Point mutations in a minibinder against an Ignavibacteria endonuclease domain-containing protein

Target, the endonuclease domain-containing protein from Ignavibacteria bacterium: MRNPYEQIDMIKIARQMRKKMTPAERKLWERLRGRRLGGFKFLRQHVVRDSIADFYCHELRLIIEVDGEAHQSPIQQERDDERDFQLAAHGYCTVRVSNADVLTDLDAVCERLLDLIYAEIDHLL

Starting binder: QEEGITVGQVREAMRLYRSLVEELGLSEEEASEIVEEFLREETGLSEEEVKQVVRYVVRYLRRRRQ

The two are predicted to dock like this:
Amino acid sequence: MRNPYEQIDMIKIARQMRKKMTPAERKLWERLRGRRLGGFKFLRQHVVRDSIADFYCHELRLIIEVDGEAHQSPIQQERDDERDFQLAAHGYCTVRVSNADVLTDLDAVCERLLDLIYAEIDHLL
Amino acid sequence: QEEGITVGQVREAMRLYRSLVEELGLSEEEASEIVEEFLREETGLSEEEVKQVVRYVVRYLRRRRQ
């Protein structure tokens, strides 16, 4: 018999997965889903520790965040940096891509992501 | 369930490609075909997915040499 708290967690996760994506998130997801980016499996709206990642690849421990256009305050940027640092301490790598880049040059975004992934795999020092 | 490519499989593809081109002197086309066969045997990826992976691996390795 399922634990009531487990049922609530599953509903919360399902609700997050059905949440409407921004146009940029939708465009990027079409390039990530179905192993389309380098053969790696990405998940959408995945819970990682205290956060929900826009996109996540478990094989790479890679979080991809699509950030709103460049209007982040210095305080918001410090919060993002602290979160990224805490996640890095637990083995996660966060890559942030801008809305504008996704909407205007999606191919370049995907190339940059693959370059970062392959550099890590190649063990570049 | 469709599993994705692993880090180890990509790393081995890179090492194989480098060896074929740099040590054995094969053309990039010949080396790519061999690495595609390796990935088809070692992964559950489709033929189209394998070709895409090899294309990106080759481009990455080529840019490092330039």
């Amino acid at each position: 018999m399922r634990n009531p708290y487990e049922q609530i967690d599953m509903i919360k996760i399902a609700r997050q997965m059905r949440k409407k994506m921004t146009p940029a998130e939708r465009k990027l997801w079409e390039r990530l889903r179905g192993r389309r980016l380098g053969g790696f499996k990405f998940l959408r709206q995945h819970v990682v520790r205290d956060s929900i990642a826009d996109f996540y690849c478990h094989e790479l421990r890679l979080i991809i965040e699509v950030d709103g256009e460049a209007h982040q305050s210095p305080i918001q940027q410090e919060r993002d940096d602290e979160r990224d640092f805490q996640l890095a301490a637990h083995g996660y790598c966060t890559v942030r891509v801008s809305n504008a880049d996704v909407l205007t040059d999606l191919d370049a975004v995907c190339e940059r992501l693959l370059d970062l992934i392959y550099a890590e795999i190649d063990h570049l020092l | 369930q469709e599993e994705g490519i692993t880090v180890g499989q990509v790393r081995e593809a890179m090492r194989l490609y480098r060896s074929l081109v740099e040590e054995l002197g094969l053309s990039e086309e010949e080396a790519s075909e061999i690495v595609e066969e390796f990935l088809r045997e070692e992964t559950g990826l489709s033929e189209e997915e394998v070709k895409q992976v090899v294309r990106y691996v080759v481009r990455y390795l080529r840019r490092r040499r330039q």

All structures and binding outcomes here are computed predictions, and none comes from an experiment.

1. Tyr60Val made the design far less likely to bind, by the model. Tyr60, in the binder's third helix, had rested against target Tyr118, Ala119 and Asp122 and hydrogen-bonded to Asp122. The mutant had no reliable docking position, probably because valine is too short to cover that surface and has no hydroxyl.

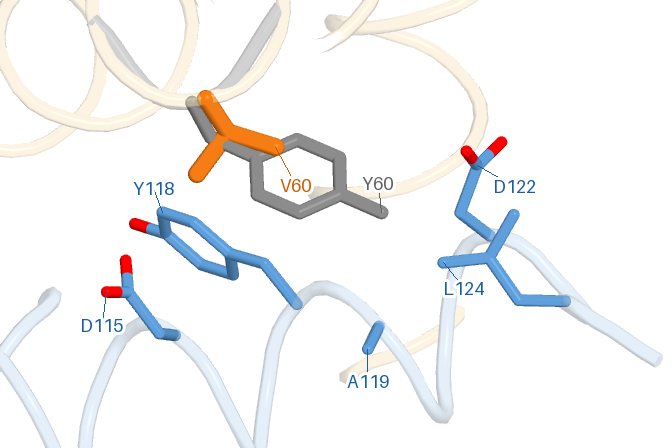
Tyr60Val overlaid on the parent's pose near target Tyr118, Ala119 and Asp122, with the old side chain gray, the new one orange and target residues blue. In every panel, a dashed line is a polar contact in that particular model; some don't hold up in repeat predictions, and the text doesn't count them.

2. With Val57Met, the model rated binding more likely, and this became the parent sequence. Both side chains packed against target Tyr118 from the third helix, but the longer, flexible methionine may fit the ring better. Elsewhere, binder Arg11 traded a hydrogen bond to the target's Ile121 backbone for contact with Leu125, and binder Val10 left target Phe40.

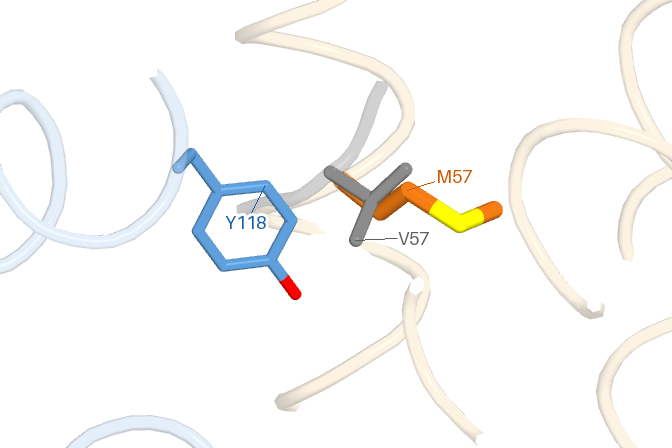
Val57Met beside target Tyr118.

3. Glu49Gln lowered the predicted chance of binding. This third-helix glutamate had formed a salt bridge with target Arg35, whereas the neutral glutamine hydrogen-bonded to the target's Gly34 backbone. The backbone hydrogen bond to Arg35 also passed from binder Glu3 to Glu2. The lost charge pairing may have contributed, though other contacts moved with it.

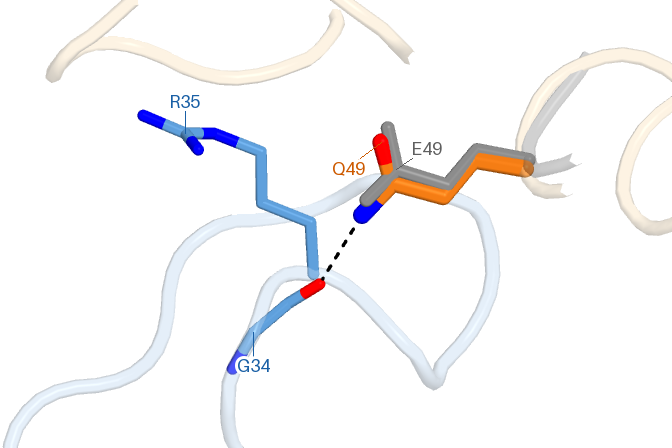
Glu49Gln with target Gly34 and Arg35.

4. Arg64Glu left the modelled likelihood of binding about the same, so the parent stayed. Near the end of the third helix, a salt bridge with target Asp122 gave way to two neighboring negative charges, while binder Val10 regained target Phe40. Such a peripheral pair may matter little when water can screen it.

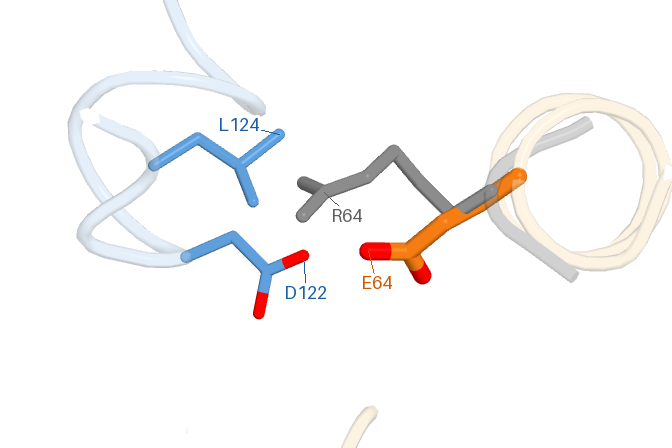
Arg64Glu near target Asp122 and Leu124.

5. Tyr60Ser was much less likely to bind, according to the model. The parent's tyrosine packed against target Tyr118 and Asp122 and hydrogen-bonded to the latter, but the serine version could not be placed with confidence. A hydroxyl alone apparently falls short without the ring's reach and surface.

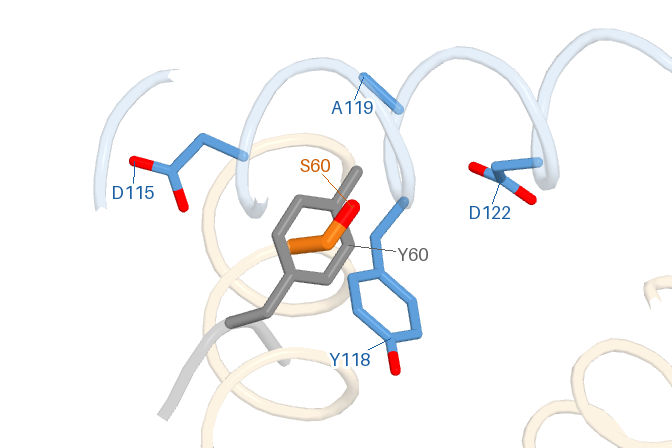
Tyr60Ser near target Tyr118, Ala119 and Asp122.

6. The model judged Arg59Val less likely to bind. Arg59 had reached from the third helix to form a salt bridge with target Glu111, and valine made no lasting contact. That suggests a long, positive side chain is useful opposite this acidic spot.

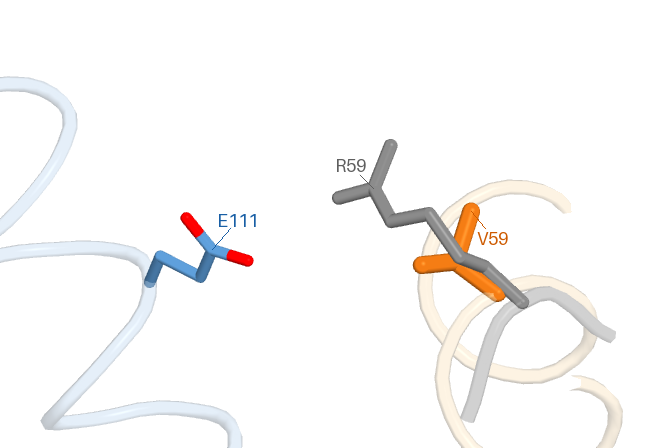
Arg59Val opposite target Glu111.

7. Ile5Leu reduced the computed likelihood of binding. In the binder's N-terminal loop, both residues packed against target Gly39 and Phe40 and kept a backbone-to-backbone hydrogen bond with Gly39. Binder Val53 lost target Gly38, while Val10 gained target Phe40 and Arg11 bonded to the target's Leu124 backbone. Isoleucine branches at the beta carbon, which may better support an extended backbone here.

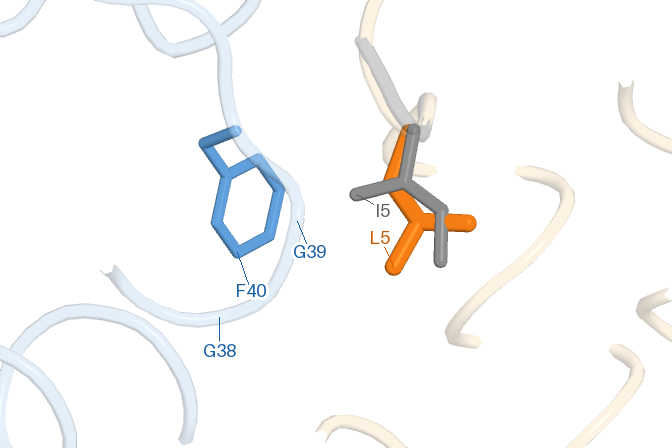
Ile5Leu against target Gly38, Gly39 and Phe40.

8. Ser46Asn made no real difference to predicted binding and was not kept. Ser46, in the loop before the third helix, only grazed target Arg35, and asparagine had no consistent partner. There was presumably little interface to gain or lose.

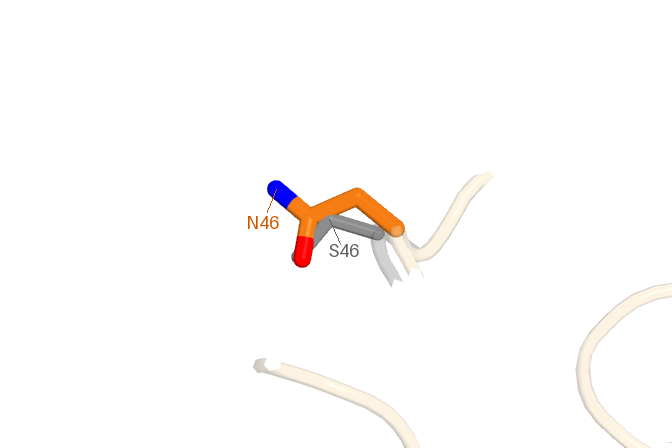
Ser46Asn, with no target residue close enough to show.

9. For Thr6Leu, the modelled chance of binding fell sharply. Thr6 had sat against target Glu59, just ahead of the binder's first helix, and the mutant had no dependable pose. Threonine often caps the start of a helix with its hydroxyl, so leucine may have removed a cap as well as crowding the site.

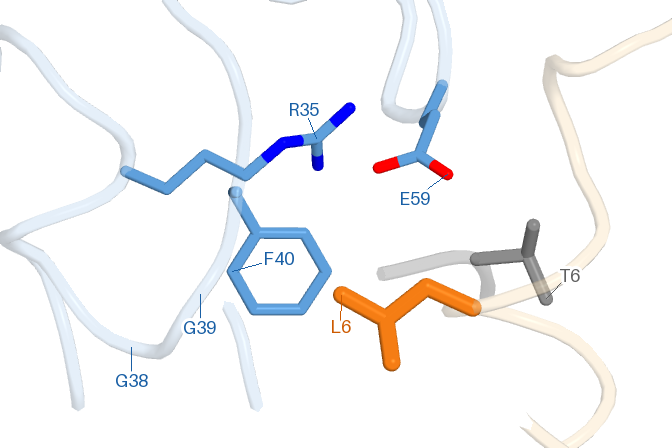
Thr6Leu near target Gly39, Phe40 and Glu59.

10. Glu2Tyr came out less likely to bind in the model. At the binder's N-terminus, Glu2 had only brushed target Arg35 and Lys41. Tyrosine found no stable contact, although binder Tyr56 picked up target Glu111. A negative charge near those basic residues may help even without close pairing.

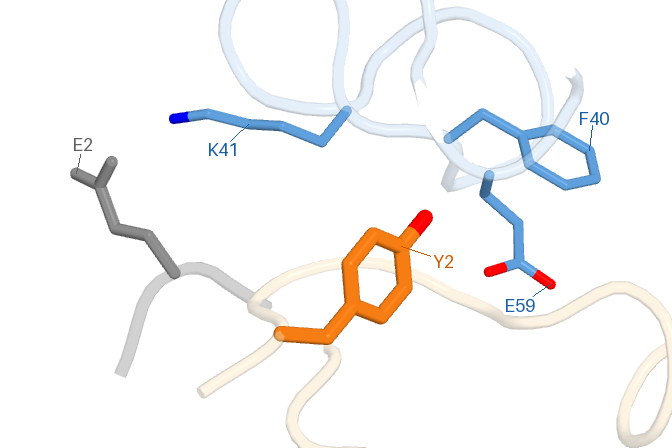
Glu2Tyr, with the old binder overlaid on the new pose, near target Phe40, Lys41 and Glu59.

11. Ile5Gln made binding far less likely, by the model. Where isoleucine had packed against target Gly39 and Phe40 and paired with the Gly39 backbone, glutamine gave no trustworthy complex. Leucine had at least preserved those contacts, so this site seems to need a hydrophobic side chain.

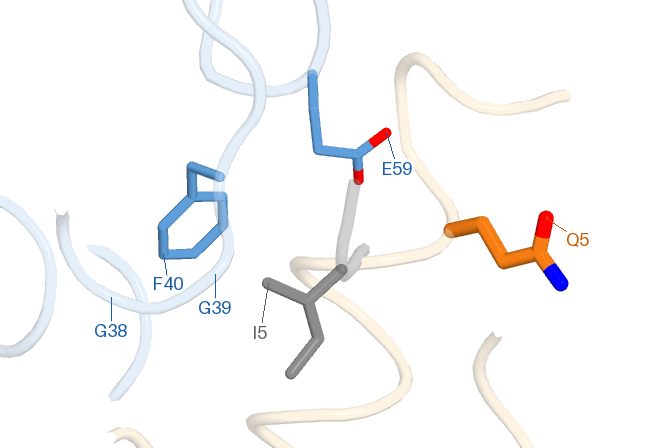
Ile5Gln overlaid on the parent's pose near target Gly39 and Phe40.

12. With Tyr60Asp, the predicted likelihood of binding dropped steeply. No convincing pose emerged once the tyrosine's packing with target Tyr118 and Asp122, and its hydrogen bond to Asp122, were removed. Aspartate could repel Asp122, but neutral valine and serine also fared badly, so the missing ring is the likelier common cause.

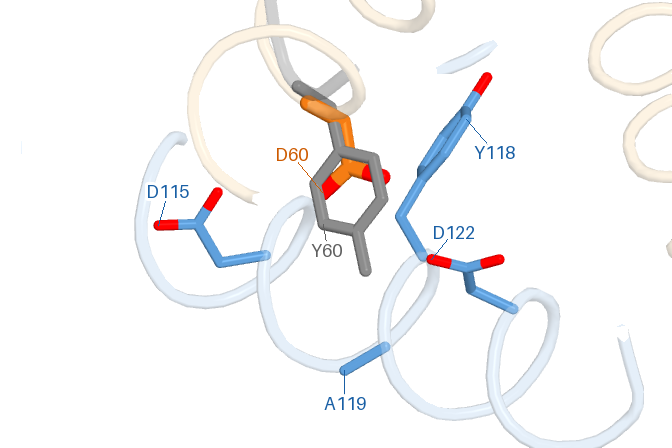
Tyr60Asp overlaid on the parent's pose near target Asp115, Tyr118 and Asp122.

13. Gln52Asn was more likely to bind, by the model, and became the parent sequence, alongside Met57. Gln52, in the third helix, had only skimmed target Arg36, and asparagine made no persistent contact. Binder Glu2 did gain a salt bridge with target Arg35, so the benefit may have been indirect. The contacts at position 52 do not explain it.

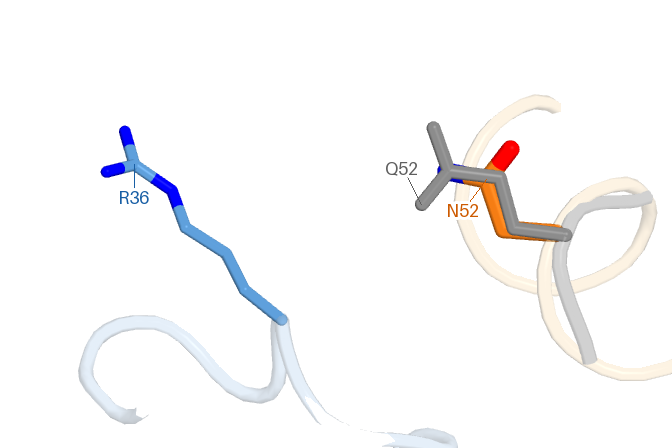
Gln52Asn beside target Arg36.

14. The model found Gly4Gln much less likely to bind. Gly4, in the N-terminal loop, had only fleeting contact with target Arg35, Gly39 and Lys41, yet the mutant could not be docked reliably. Glycine takes little room and allows unusual backbone angles, either of which could help neighboring Ile5 meet the target.

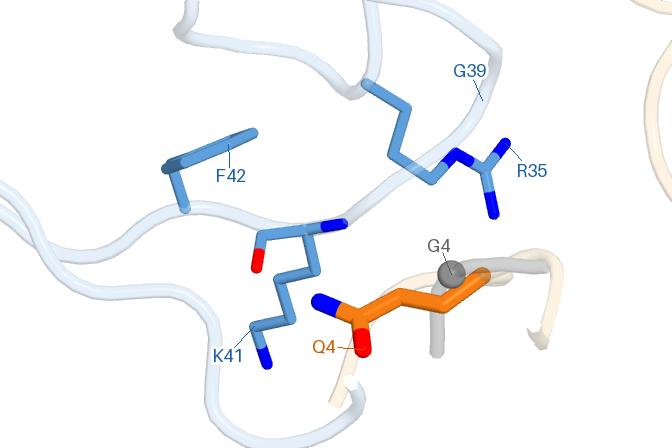
Gly4Gln overlaid on the parent's pose near target Arg35, Gly39 and Lys41.

15. Tyr56Gln raised the predicted chance of binding and joined the parent sequence. Tyr56, in the third helix, had packed against target Leu114 and Tyr118 and hydrogen-bonded to Asp115. Glutamine kept the Leu114 contact but bonded to the backbone of target Arg36 and Gly38, suggesting that an amide suits this loop's exposed peptide groups. Binder Asn52 also bonded to the Arg36 backbone, and binder Arg63 reached target Glu111. The binder's Glu2 lost its salt bridge, and its Met14 left target Ile121.

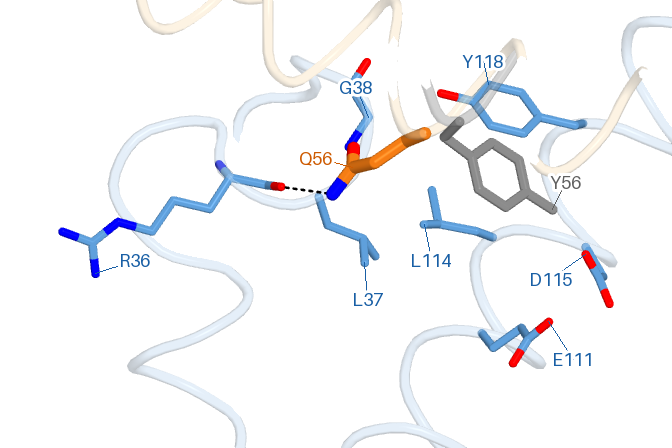
Tyr56Gln among target Arg36, Gly38, Leu114, Asp115 and Tyr118.

16. Ile5Val was about as likely to bind as the parent, by the model, and was not adopted. Valine preserved the packing against target Gly39 and Phe40 and the backbone hydrogen bond, while binder Arg11 gained contact with target Ile121. Set beside leucine and glutamine, this points to a preference for beta-branched hydrophobic residues.

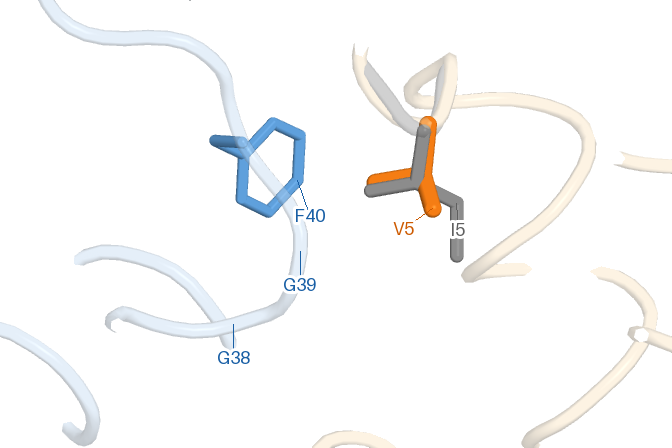
Ile5Val against target Gly38, Gly39 and Phe40.

17. After Glu49Asn, predicted binding was essentially unchanged, and the parent stayed. Like glutamine earlier, asparagine exchanged the salt bridge with target Arg35 for a hydrogen bond to the Gly34 backbone. Binder Glu2 bonded to the Arg35 backbone and Leu45 met target Gly39, while Asn52 lost its hydrogen bond to target Arg36. The salt bridge therefore looks replaceable, though the two amides differ in length and were tried in different parents.

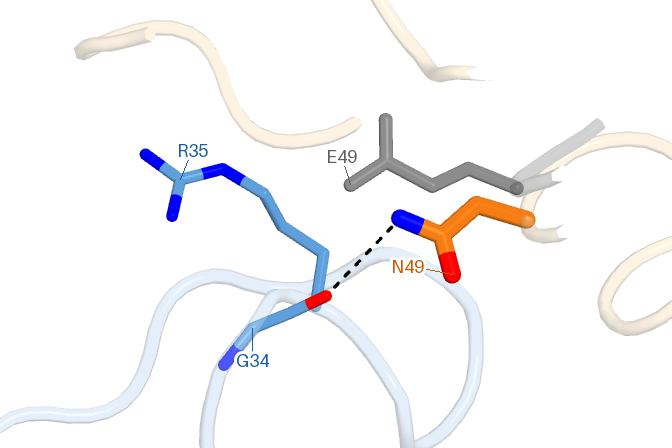
Glu49Asn with target Gly34 and Arg35.

The best design carried Gln52Asn+Tyr56Gln+Val57Met. By the model, it was far more likely to bind than the starting sequence, and its interface was predicted with confidence.

Final binder: QEEGITVGQVREAMRLYRSLVEELGLSEEEASEIVEEFLREETGLSEEEVKNVVRQMVRYLRRRRQ

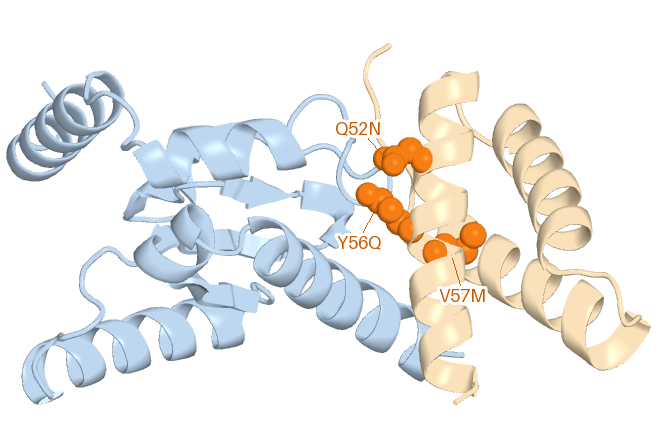
The whole final complex, with the target pale blue, the binder pale orange and the side chains at mutated positions 52, 56 and 57 as orange spheres.

The predictions favor a binder that grips both the target's Gly34 to Lys41 loop and its helical face from Glu111 to Asp122. At the loop, they favor binder Gly4, a beta-branched hydrophobic residue at position 5 against target Gly39 and Phe40, and Thr6 beside target Glu59. Glutamine at binder position 56 supplies hydrogen bonds to the loop's backbone, and the shorter asparagine is preferred to glutamine at 52.

On the helical face, they favor binder Tyr60 across target Tyr118, Ala119 and Asp122, Met57 against Tyr118, and Arg59 opposite Glu111. Binder Val7, Val10, Met14, Arg18 and Arg63 also contact the target, but were never varied. Glutamate is worth keeping at binder position 2, while 46 and 64 each tolerated a change, and 49 accepted asparagine but lost ground with glutamine.

The changes to avoid most, by the model, are small replacements for Tyr60, a polar residue such as glutamine at position 5, and added bulk at Gly4 or Thr6.